# Side-chain swaps in an antibody Fv against CutA

The target is the divalent-cation tolerance protein CutA: MPDRPVLIMVTTGGRDDAERLGEALVVERLAACCSVVPSVHSFYYWDGQLKREHEALLLVKTVESRSEAVQEYVRSHHDYELPEILQIAVEGGSPAYLKWLEDQVSQRMR

The starting Fv, numbered sequentially along each chain, is: VH: QVQLVQSGAEVKKPGASVKVSCKASGYNANTLIIHWVRQAPGQGLEYMGWILRSNGWTNYAQKFQGRVTMTRDTSISTVYMEVRRLRSDDTAVYYCATISLDIDVWGQGTLVTVSS VL: DIVMTQSPSSLSASVGDRVTITCRASQNVLDLLHWYQHEPGKAPKLLIYAADNLEGGVTSRFSGSGSGTDFTLTISTLQPEDFATYYCLQNLSFPNTFGGGTKVDIK

A model of the two together, with the target as the first chain:
């Protein structure tokens, strides 16, 4: 059964954190690719106060069977009270790219 | 294939520090995460932390936070693990290893003896 | 930290015996559980990765099973060279953690 592609969005406190985490995820073969949006502006209420944060966005491209591992990896390497991690199902894409993506995170042959 | 070669055995006094090297060779060693694990006499394996060689990012197990520093020198494909303020219970064989689903390779181990 | 509890801590068995070693994680580690063989004076040697995958070059007498929190390493027919201590390792959640080890003595 093909492993469904997913996109995991992680908000980090800054570009350096996103880059370090993204590279680690790829080296560990938990992600096929990580892309960093180095500057995003976030607005939300926390403890009754409007927060205005300058953050970074890490986009983790992987498959559904690795998603739980990615999320735990991110959680255990961050000290945030509430890790900003969202999973998005990938409904489709170019077939060659989706196959490449699955191949990068498949169980390696030894 | 990746090969990890560690520096030789060391004898230190309590209060001193020790710096163990781990030289990586073979396939694209600059992108590997290097883990450090130790085993004290009569004890099991104890995980210490890791360094990502490409960018120097480190994570230390809580027991070692503040006493252990891992660094790298990419020009010679080497990582270092330093333990400061040594105690007799730091006597152990220290290993560097890749520990990954992709590549699992271990150094030969470095005996560090802390005695007064 | 995820605590990995191995049992038994030691055992004695005869050549030819089937040996079973268990590892229980304090939290779900998915399939990111690995088994190592460790002989004194040598580096640990990976036997089984990701719960049930035999590492290349490792004899098929070794097999692994389990997922989540309960894992088993099996040696189907114990040989004299299998005298060693065996460790499980989880690498899902930092810090990585080893089990306490199982020492296998040959009778």
């Amino acid at each position: 059964m093909p492993d469904r592609p997913v996109l995991i969005m992680v908000t980090t406190g800054g570009r350096d954190d996103a880059e370090r985490l993204g590279e680690a995820l790829v080296v560990e073969r938990l992600a096929a690719c990580c892309s960093v949006v180095p500057s995003v502006h976030s607005f939300y209420y926390w403890d009754g106060q409007l927060k205005r944060e300058h953050e970074a966005l890490l986009l983790v491209k992987t498959v559904e069977s690795r998603s739980e591992a990615v999320q735990e990896y991110v959680r255990s390497h961050h000290d945030y009270e509430l890790p900003e991690i969202l999973q998005i199902a990938v409904e489709g894409g170019s077939p060659a790219y989706l196959k490449w993506l699955e191949d990068q995170v498949s169980q390696r042959m030894r | 294939q990746v090969q990890l070669v560690q520096s030789g055995a060391e004898v230190k006094k309590p209060g001193a520090s020790v710096k163990v090297s781990c030289k990586a060779s073979g396939y694209n060693a600059n992108t590997l995460i290097i883990h450090w694990v130790r085993q004290a006499p009569g004890q099991g394996l104890e995980y210490m932390g890791w360094i990502l060689r490409s960018n120097g990012w480190t994570n230390y197990a809580q027991k070692f936070q503040g006493r252990v520093t891992m660094t790298r020198d990419t020009s010679i494909s080497t990582v270092y693990m330093e333990v400061r303020r040594l105690r007799s219970d730091d006597t152990a064989v220290y290993y560097c290893a890749t520990i990954s689903l992709d590549i699992d390779v271990w150094g030969q181990g470095t005996l560090v003896t802390v005695s007064s | 930290d995820i605590v990995m509890t191995q049992s038994p801590s030691s055992l004695s068995a005869s050549v030819g015996d089937r040996v079973t070693i268990t590892c229980r994680a304090s939290q779900n580690v998915l399939d990111l559980l690995h088994w190592y063989q460790h002989e004194p004076g040598k580096a640990p040697k990976l036997l089984i990765y990701a719960a049930d995958n035999l590492e290349g070059g490792v004899t098929s007498r070794f097999s692994g099973s389990g997922s989540g929190t309960d894992f088993t390493l099996t040696i189907s027919t114990l040989q004299p060279e299998d005298f060693a201590t065996y460790y499980c390792l989880q690498n899902l959640s930092f810090p990585n953690t080893f089990g306490g080890g199982t020492k296998v003595d040959i009778k």

All structures and binding effects described here are computed, and none has been measured.

## CDR-H3, CDR-H2 and the VL loops

The first mutant combines VH Asp102Glu with VL Leu92His/Ser93Thr. VH Asp102 grazes target Arg29 and Arg110, VL Leu92 rests on target Ala69 and Glu72, and VL Ser93 hydrogen-bonds to that glutamate. The mutant is predicted to bind far more weakly, so the starting Fv remains the working design. No reliable complex emerges, and the loss cannot be assigned to one swap.

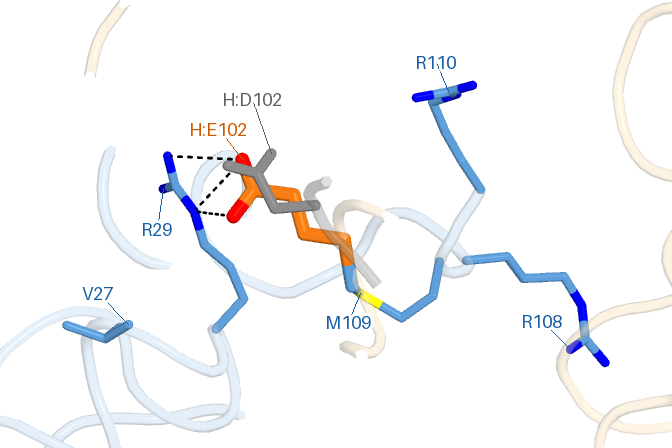
VH Asp102Glu near target Arg29 and Arg108 to Arg110, with the old side chain gray, the new one orange and target residues blue. The close-ups each come from a single predicted structure, whose polar contacts are dashed; only those that persist from model to model count as bonds in the text.

VH Ser54Asp/Asn55Val with VL Glu55Tyr replaces the CDR-H2 residues that hydrogen-bond to target Glu23 and the glutamate that pairs with target Arg110. Predicted binding is about the same, and the swaps are dropped. VH Asp54 lies against the like-charged Glu23, while VH Val55 meets target Arg20 and VL Tyr55 meets target Met109. VH Leu52 and Trp57 leave target Ala24. The new packing may offset these losses, or the polar bonds may contribute little.

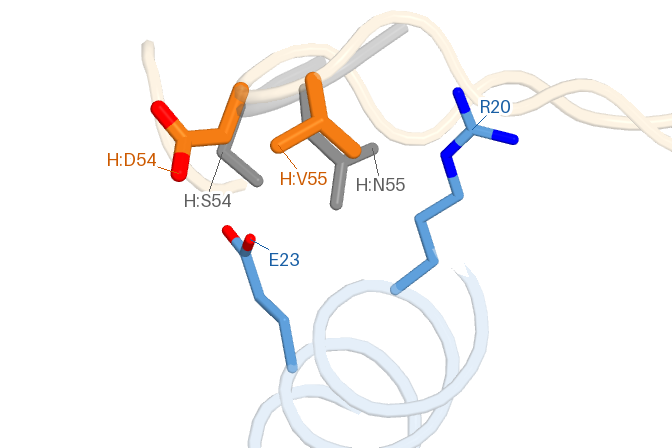
VH Ser54Asp/Asn55Val with target Arg20 and Glu23.

In VL Leu32Ala/Glu55Gly/Ser93Gly, the original leucine brushes target Arg66 and Ala69, the glutamate pairs with target Arg110, and the serine bonds to target Glu72. This mutant is predicted to bind much worse and is discarded. Its position on the target is uncertain. Lost side-chain surface and the flexibility of two glycines are plausible causes.

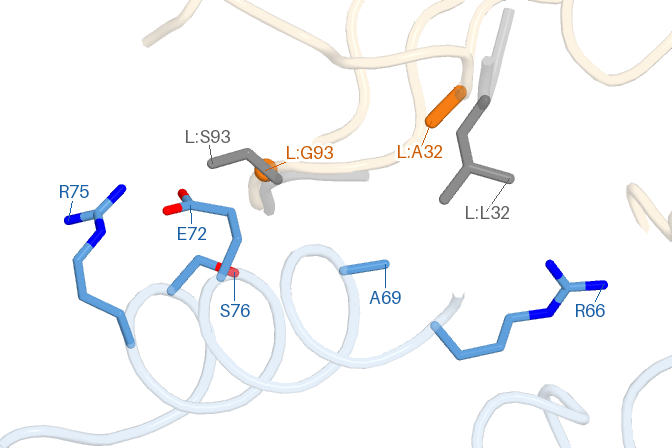
VL Leu32Ala/Ser93Gly with target Arg66, Ala69 and Glu72.

VH Leu32Pro/Leu52Ile/Leu101Phe alters a leucine in each VH CDR. Leu32 skims target Val27, Leu52 lies on target Glu23 and Ala24, and the Leu101 backbone bonds to target Arg110. The mutant is predicted to bind more weakly and is not kept. VH Pro32 settles onto Val27, but Ile52 and Phe101 make only glancing contacts, the backbone bond disappears, and VH Trp57 leaves target Ala24 and His77. Looser CDR-H2 packing may explain part of the loss.

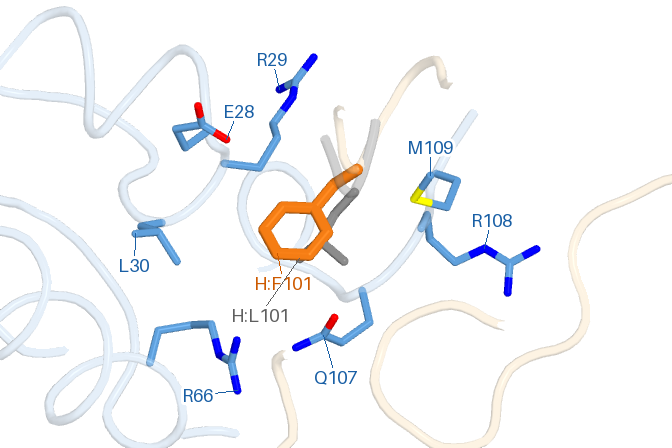
VH Leu101Phe among target Glu28, Arg29, Arg108 and Met109.

VL Leu92Val shortens the side chain resting on target Ala69 and Glu72. Predicted binding hardly changes, and leucine stays. Valine reaches both residues, which probably makes it an adequate substitute. Elsewhere, VL Tyr49 gains contact with target Arg108, and VL Asp31 loses its salt bridge to target Arg66.

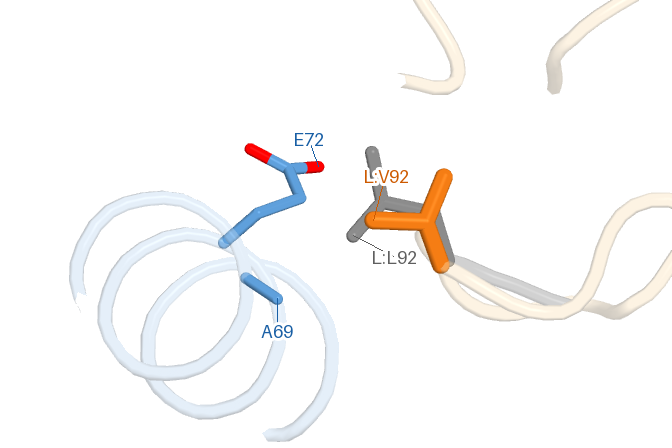
VL Leu92Val beside target Ala69 and Glu72.

## The target's C-terminal tail and the surface near Ala69

VL Tyr49Phe removes the hydroxyl from a framework residue lying against target Arg110. The mutant is predicted to bind about equally well and is not adopted. The ring now lies against target Arg108, suggesting that either tail arginine can serve as a partner.

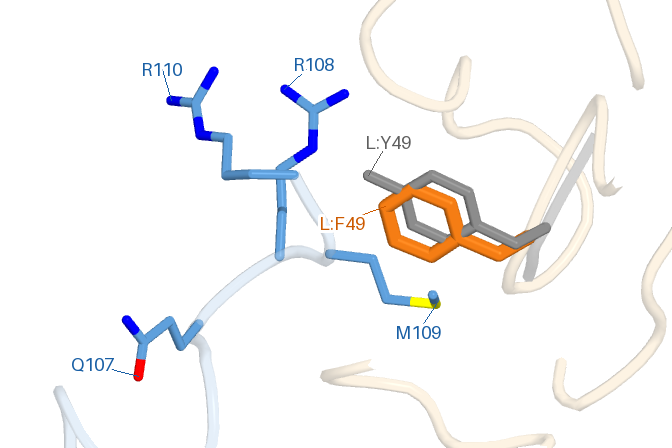
VL Tyr49Phe with target Gln107 to Arg110.

The next mutant joins VH Ile33Val/Leu101Pro to VL Tyr49Met. VH Ile33 covers target Val27 and Glu28, while the VH Leu101 backbone and VL Tyr49 both engage target Arg110. It is predicted to bind worse, leaving the working design unchanged. Valine retains only Val27, proline meets target Arg29, and methionine meets target Arg108. The shorter reach of valine or the backbone constraint of proline could be responsible, but neither is tested alone.

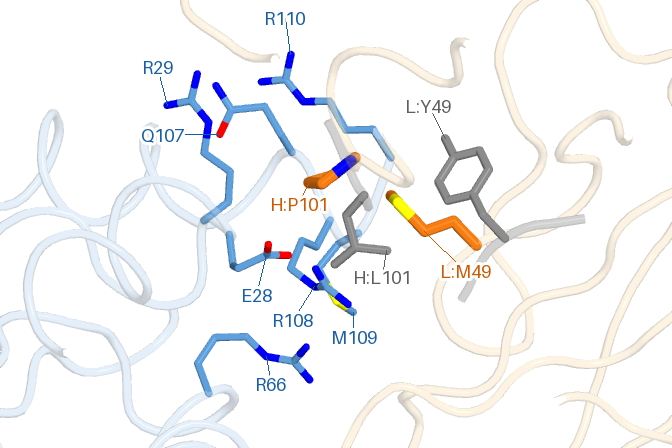
VH Leu101Pro and VL Tyr49Met with target Arg29, Arg108 and Arg110.

VL Leu30Arg changes a CDR-L1 residue that sits against target Glu68 and Ala69. With this single swap, the Fv is predicted to bind far more weakly, so leucine is retained. No dependable arrangement of the complex is found. Although arginine could in principle pair with Glu68, the site seems to prefer a compact nonpolar group against the helix.

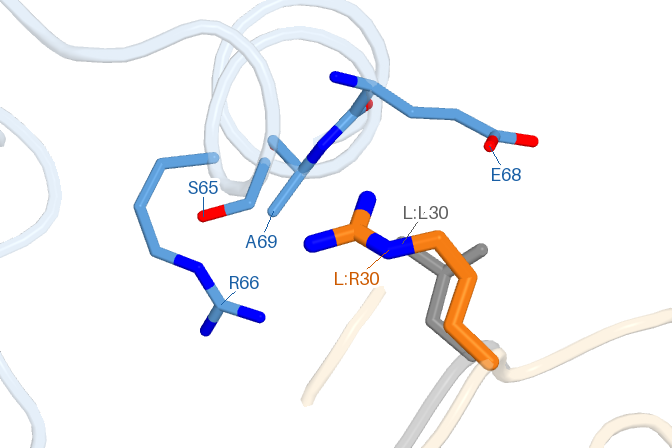
VL Leu30Arg laid onto the working design's pose, near target Arg66, Glu68 and Ala69.

VH Ser100Gly/Leu101Ile/Asp104Gly reworks CDR-H3, where the first two residues bond through their backbones to target Arg110 and the third just reaches it. Predicted binding is essentially unchanged, and the mutant is set aside. Neither glycine holds a steady contact, the isoleucine grazes target Glu28, Arg66 and Arg108, and VL Tyr49 picks up Arg108. The backbone bonds to Arg110 thus appear dispensable.

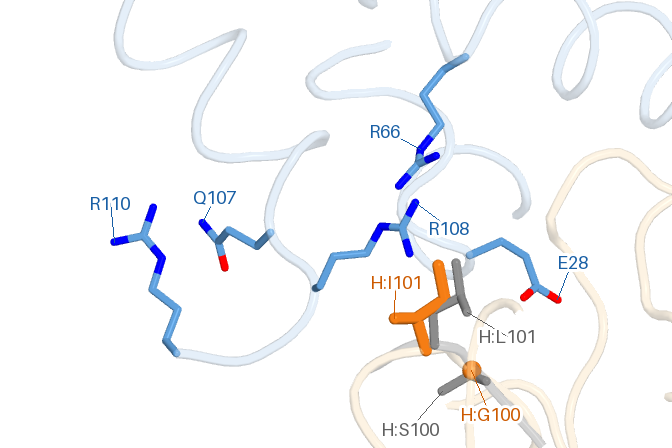
VH Ser100Gly/Leu101Ile with target Glu28, Arg66, Arg108 and Arg110.

VH Ile103Leu exchanges a residue in marginal contact with target Arg110 for its isomer. The two designs are predicted to bind similarly, and isoleucine stays. Leucine only brushes target Met109 and Arg110, probably too lightly for its shape to matter.

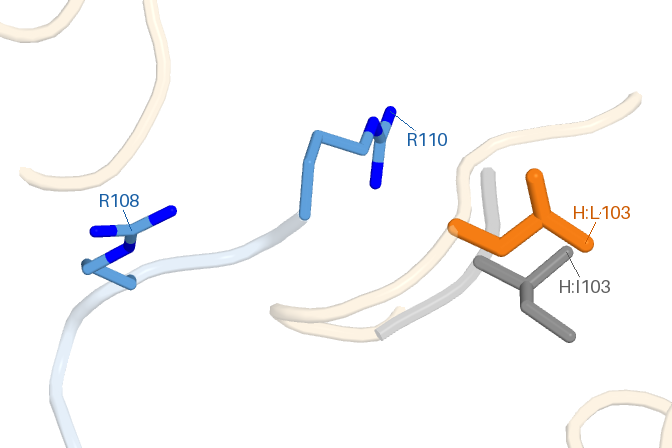
VH Ile103Leu near target Arg108 and Arg110.

## CDR-H2 and the surrounding VH and VL contacts

VH Trp57Phe is combined with VL Asp31His/Leu92Gly. The tryptophan spans target Arg20, Leu21, Ala24 and His77, the aspartate pairs with target Arg66, and the leucine covers target Ala69 and Glu72. The combination is predicted to bind far worse and is rejected. It cannot be placed on the target with confidence. Shrinking two hydrophobic side chains at once may be the cause, although the individual effects are unknown.

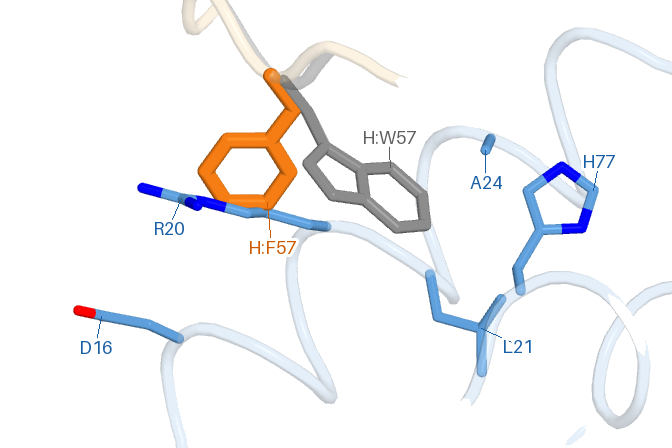
VH Trp57Phe laid onto the working design's pose, with target Arg20, Leu21, Ala24 and His77.

VH Trp50Gln replaces an indole ring that leans on target His77. The mutant is predicted to bind more tightly and becomes the working design. VH Gln50 hydrogen-bonds to His77, and VH Asn59 now rests against the same histidine. The smaller amide probably gives the imidazole a polar partner while leaving room for its neighbor to approach.

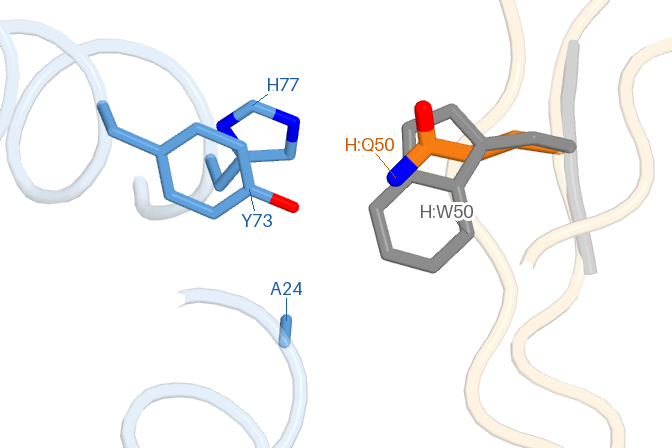
VH Trp50Gln with target Ala24, Tyr73 and His77.

On this background, VH Asn55Ser shortens a side chain that hydrogen-bonds to target Glu23. The resulting Fv is predicted to bind better, and the swap is carried forward. Serine gives up that bond and merely grazes target Arg20. VH Leu52 shifts from target Glu23 and Ala24 to Arg20, VH Trp57 leaves Ala24, and VH Leu32 gains target Val27. The serine's own contacts do not explain the gain, which may come from a resettling of the loops.

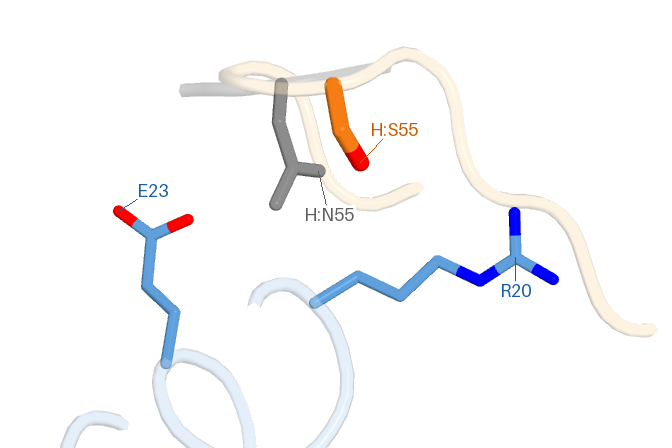
VH Asn55Ser beside target Arg20 and Glu23.

VL Glu55Tyr, now on its own, replaces the salt-bridge partner of target Arg110. No appreciable change in binding is predicted, and glutamate is kept. Tyrosine finds no steady partner, the VH Ser100 and Leu101 backbones release Arg110, and VL Ala50 meets target Gln107. As in the earlier mutant carrying this swap, the salt bridge seems to add little, perhaps because a chain end rearranges easily.

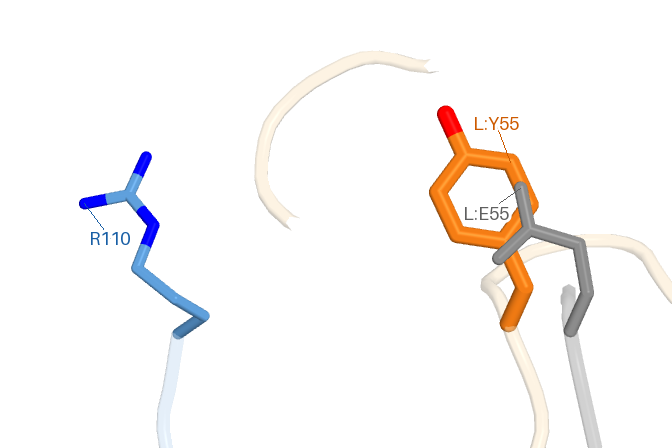
VL Glu55Tyr with target Arg110.

VH Leu52Tyr puts an aromatic ring at the position now resting on target Arg20. This mutant is predicted to bind much more weakly and is dropped. Tyrosine reaches target Ala24, but VH Leu32, Ile33 and Trp57 lose their contacts with target Val27, Ala24 and Leu21, respectively. The larger ring likely props its neighbors away from the helix.

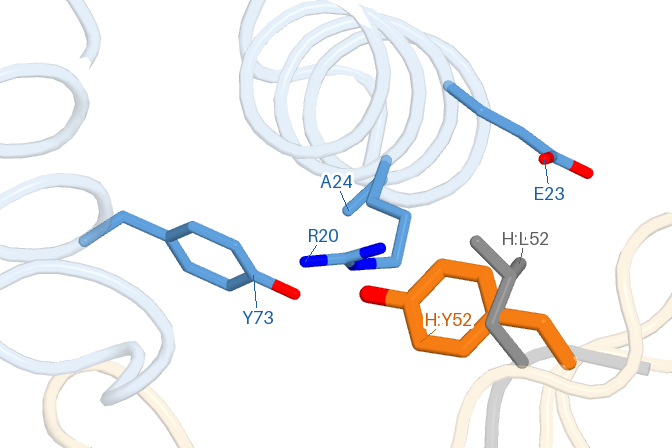
VH Leu52Tyr among target Arg20, Glu23, Ala24 and Tyr73.

## The VH periphery and CDR-L3

VH Thr31Asp/Arg53Val with VL Leu92Val changes two VH residues that lack steady target contacts, along with the leucine on target Ala69 and Glu72. The mutant is predicted to bind more tightly, and all three swaps enter the working design. VL Val92 keeps only Glu72, VH Val53 has no steady partner, and VH Asp31 sits near the like-charged target Glu23. VH Leu52 regains Glu23, while VH Leu32 leaves target Val27. At the tail, the CDR-H3 backbone bonds to target Arg110 vanish, and target Arg108 engages the VH Leu101 backbone and VL Glu55.

The new side chains' contacts do not account for the gain, so it may be indirect. Replacing an arginine and adding an aspartate could also suit a site rich in arginines. VL Leu92Val was neutral alone, but on a different background, so no single swap can be credited.

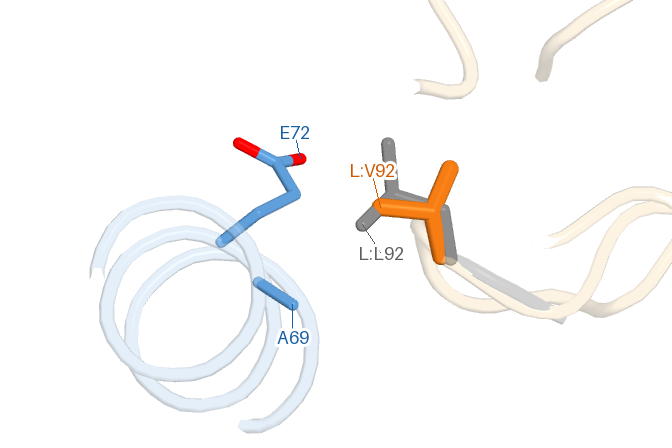
VL Leu92Val with target Ala69 and Glu72.

VL Ser93Thr adds a methyl group to a residue that touches and hydrogen-bonds to target Glu72. Predicted binding stays level, and serine remains. Threonine preserves both interactions, presumably because it keeps the hydroxyl. This suggests that the first mutant's large loss owes more to its other swaps or to their combination.

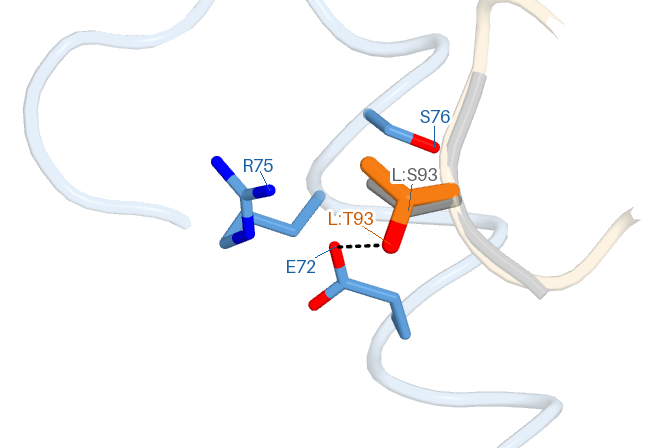
VL Ser93Thr near target Glu72, Arg75 and Ser76.

## The whole interface

The best design carries VH Thr31Asp/Trp50Gln/Arg53Val/Asn55Ser and VL Leu92Val. It is predicted to bind far more tightly than the starting Fv, and its interface is modelled with confidence.

Its sequence is: VH: QVQLVQSGAEVKKPGASVKVSCKASGYNANDLIIHWVRQAPGQGLEYMGQILVSSGWTNYAQKFQGRVTMTRDTSISTVYMEVRRLRSDDTAVYYCATISLDIDVWGQGTLVTVSS VL: DIVMTQSPSSLSASVGDRVTITCRASQNVLDLLHWYQHEPGKAPKLLIYAADNLEGGVTSRFSGSGSGTDFTLTISTLQPEDFATYYCLQNVSFPNTFGGGTKVDIK

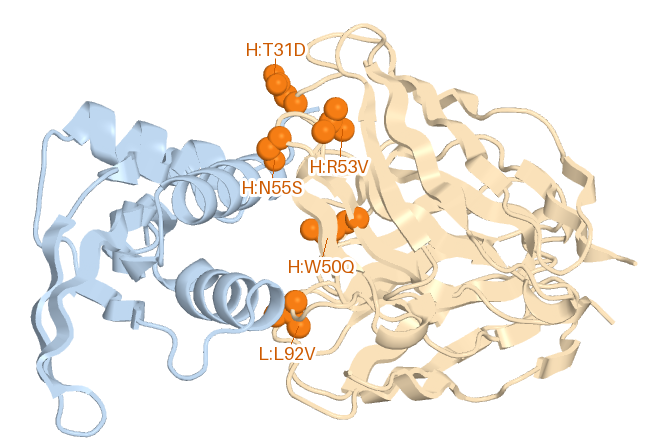
The final complex, with the target pale blue, the Fv pale orange and the side chains that differ from the start as orange spheres.

The predictions favor closely fitted hydrophobic side chains against the target's helices. VH Ile33, Leu52 and Trp57 cover the stretch from target Arg20 to Glu28, while VL Leu30, Val92 and Phe94 cover target Glu68 to His77. The clearest swaps to avoid are tyrosine at VH 52 and arginine at VL 30, each predicted to weaken binding greatly by itself. VL 92 accepts leucine or valine. Histidine or glycine there, and smaller residues at VH 33 and 57, appear only in combinations predicted to bind worse, so the case against them is less certain.

Among polar positions, the predictions favor glutamine at VH 50 as a partner for target His77 and a small serine at VH 55. Either serine or threonine at VL 93 supplies a hydroxyl to target Glu72. The target's basic loops meet acidic partners in the final model, with VH Asp102 at target Arg29 and VL Glu55 at target Arg108. Individual bonds to the tail, however, often come and go with little predicted effect, so the predictions favor preserving the fit against the helices over any particular tail contact.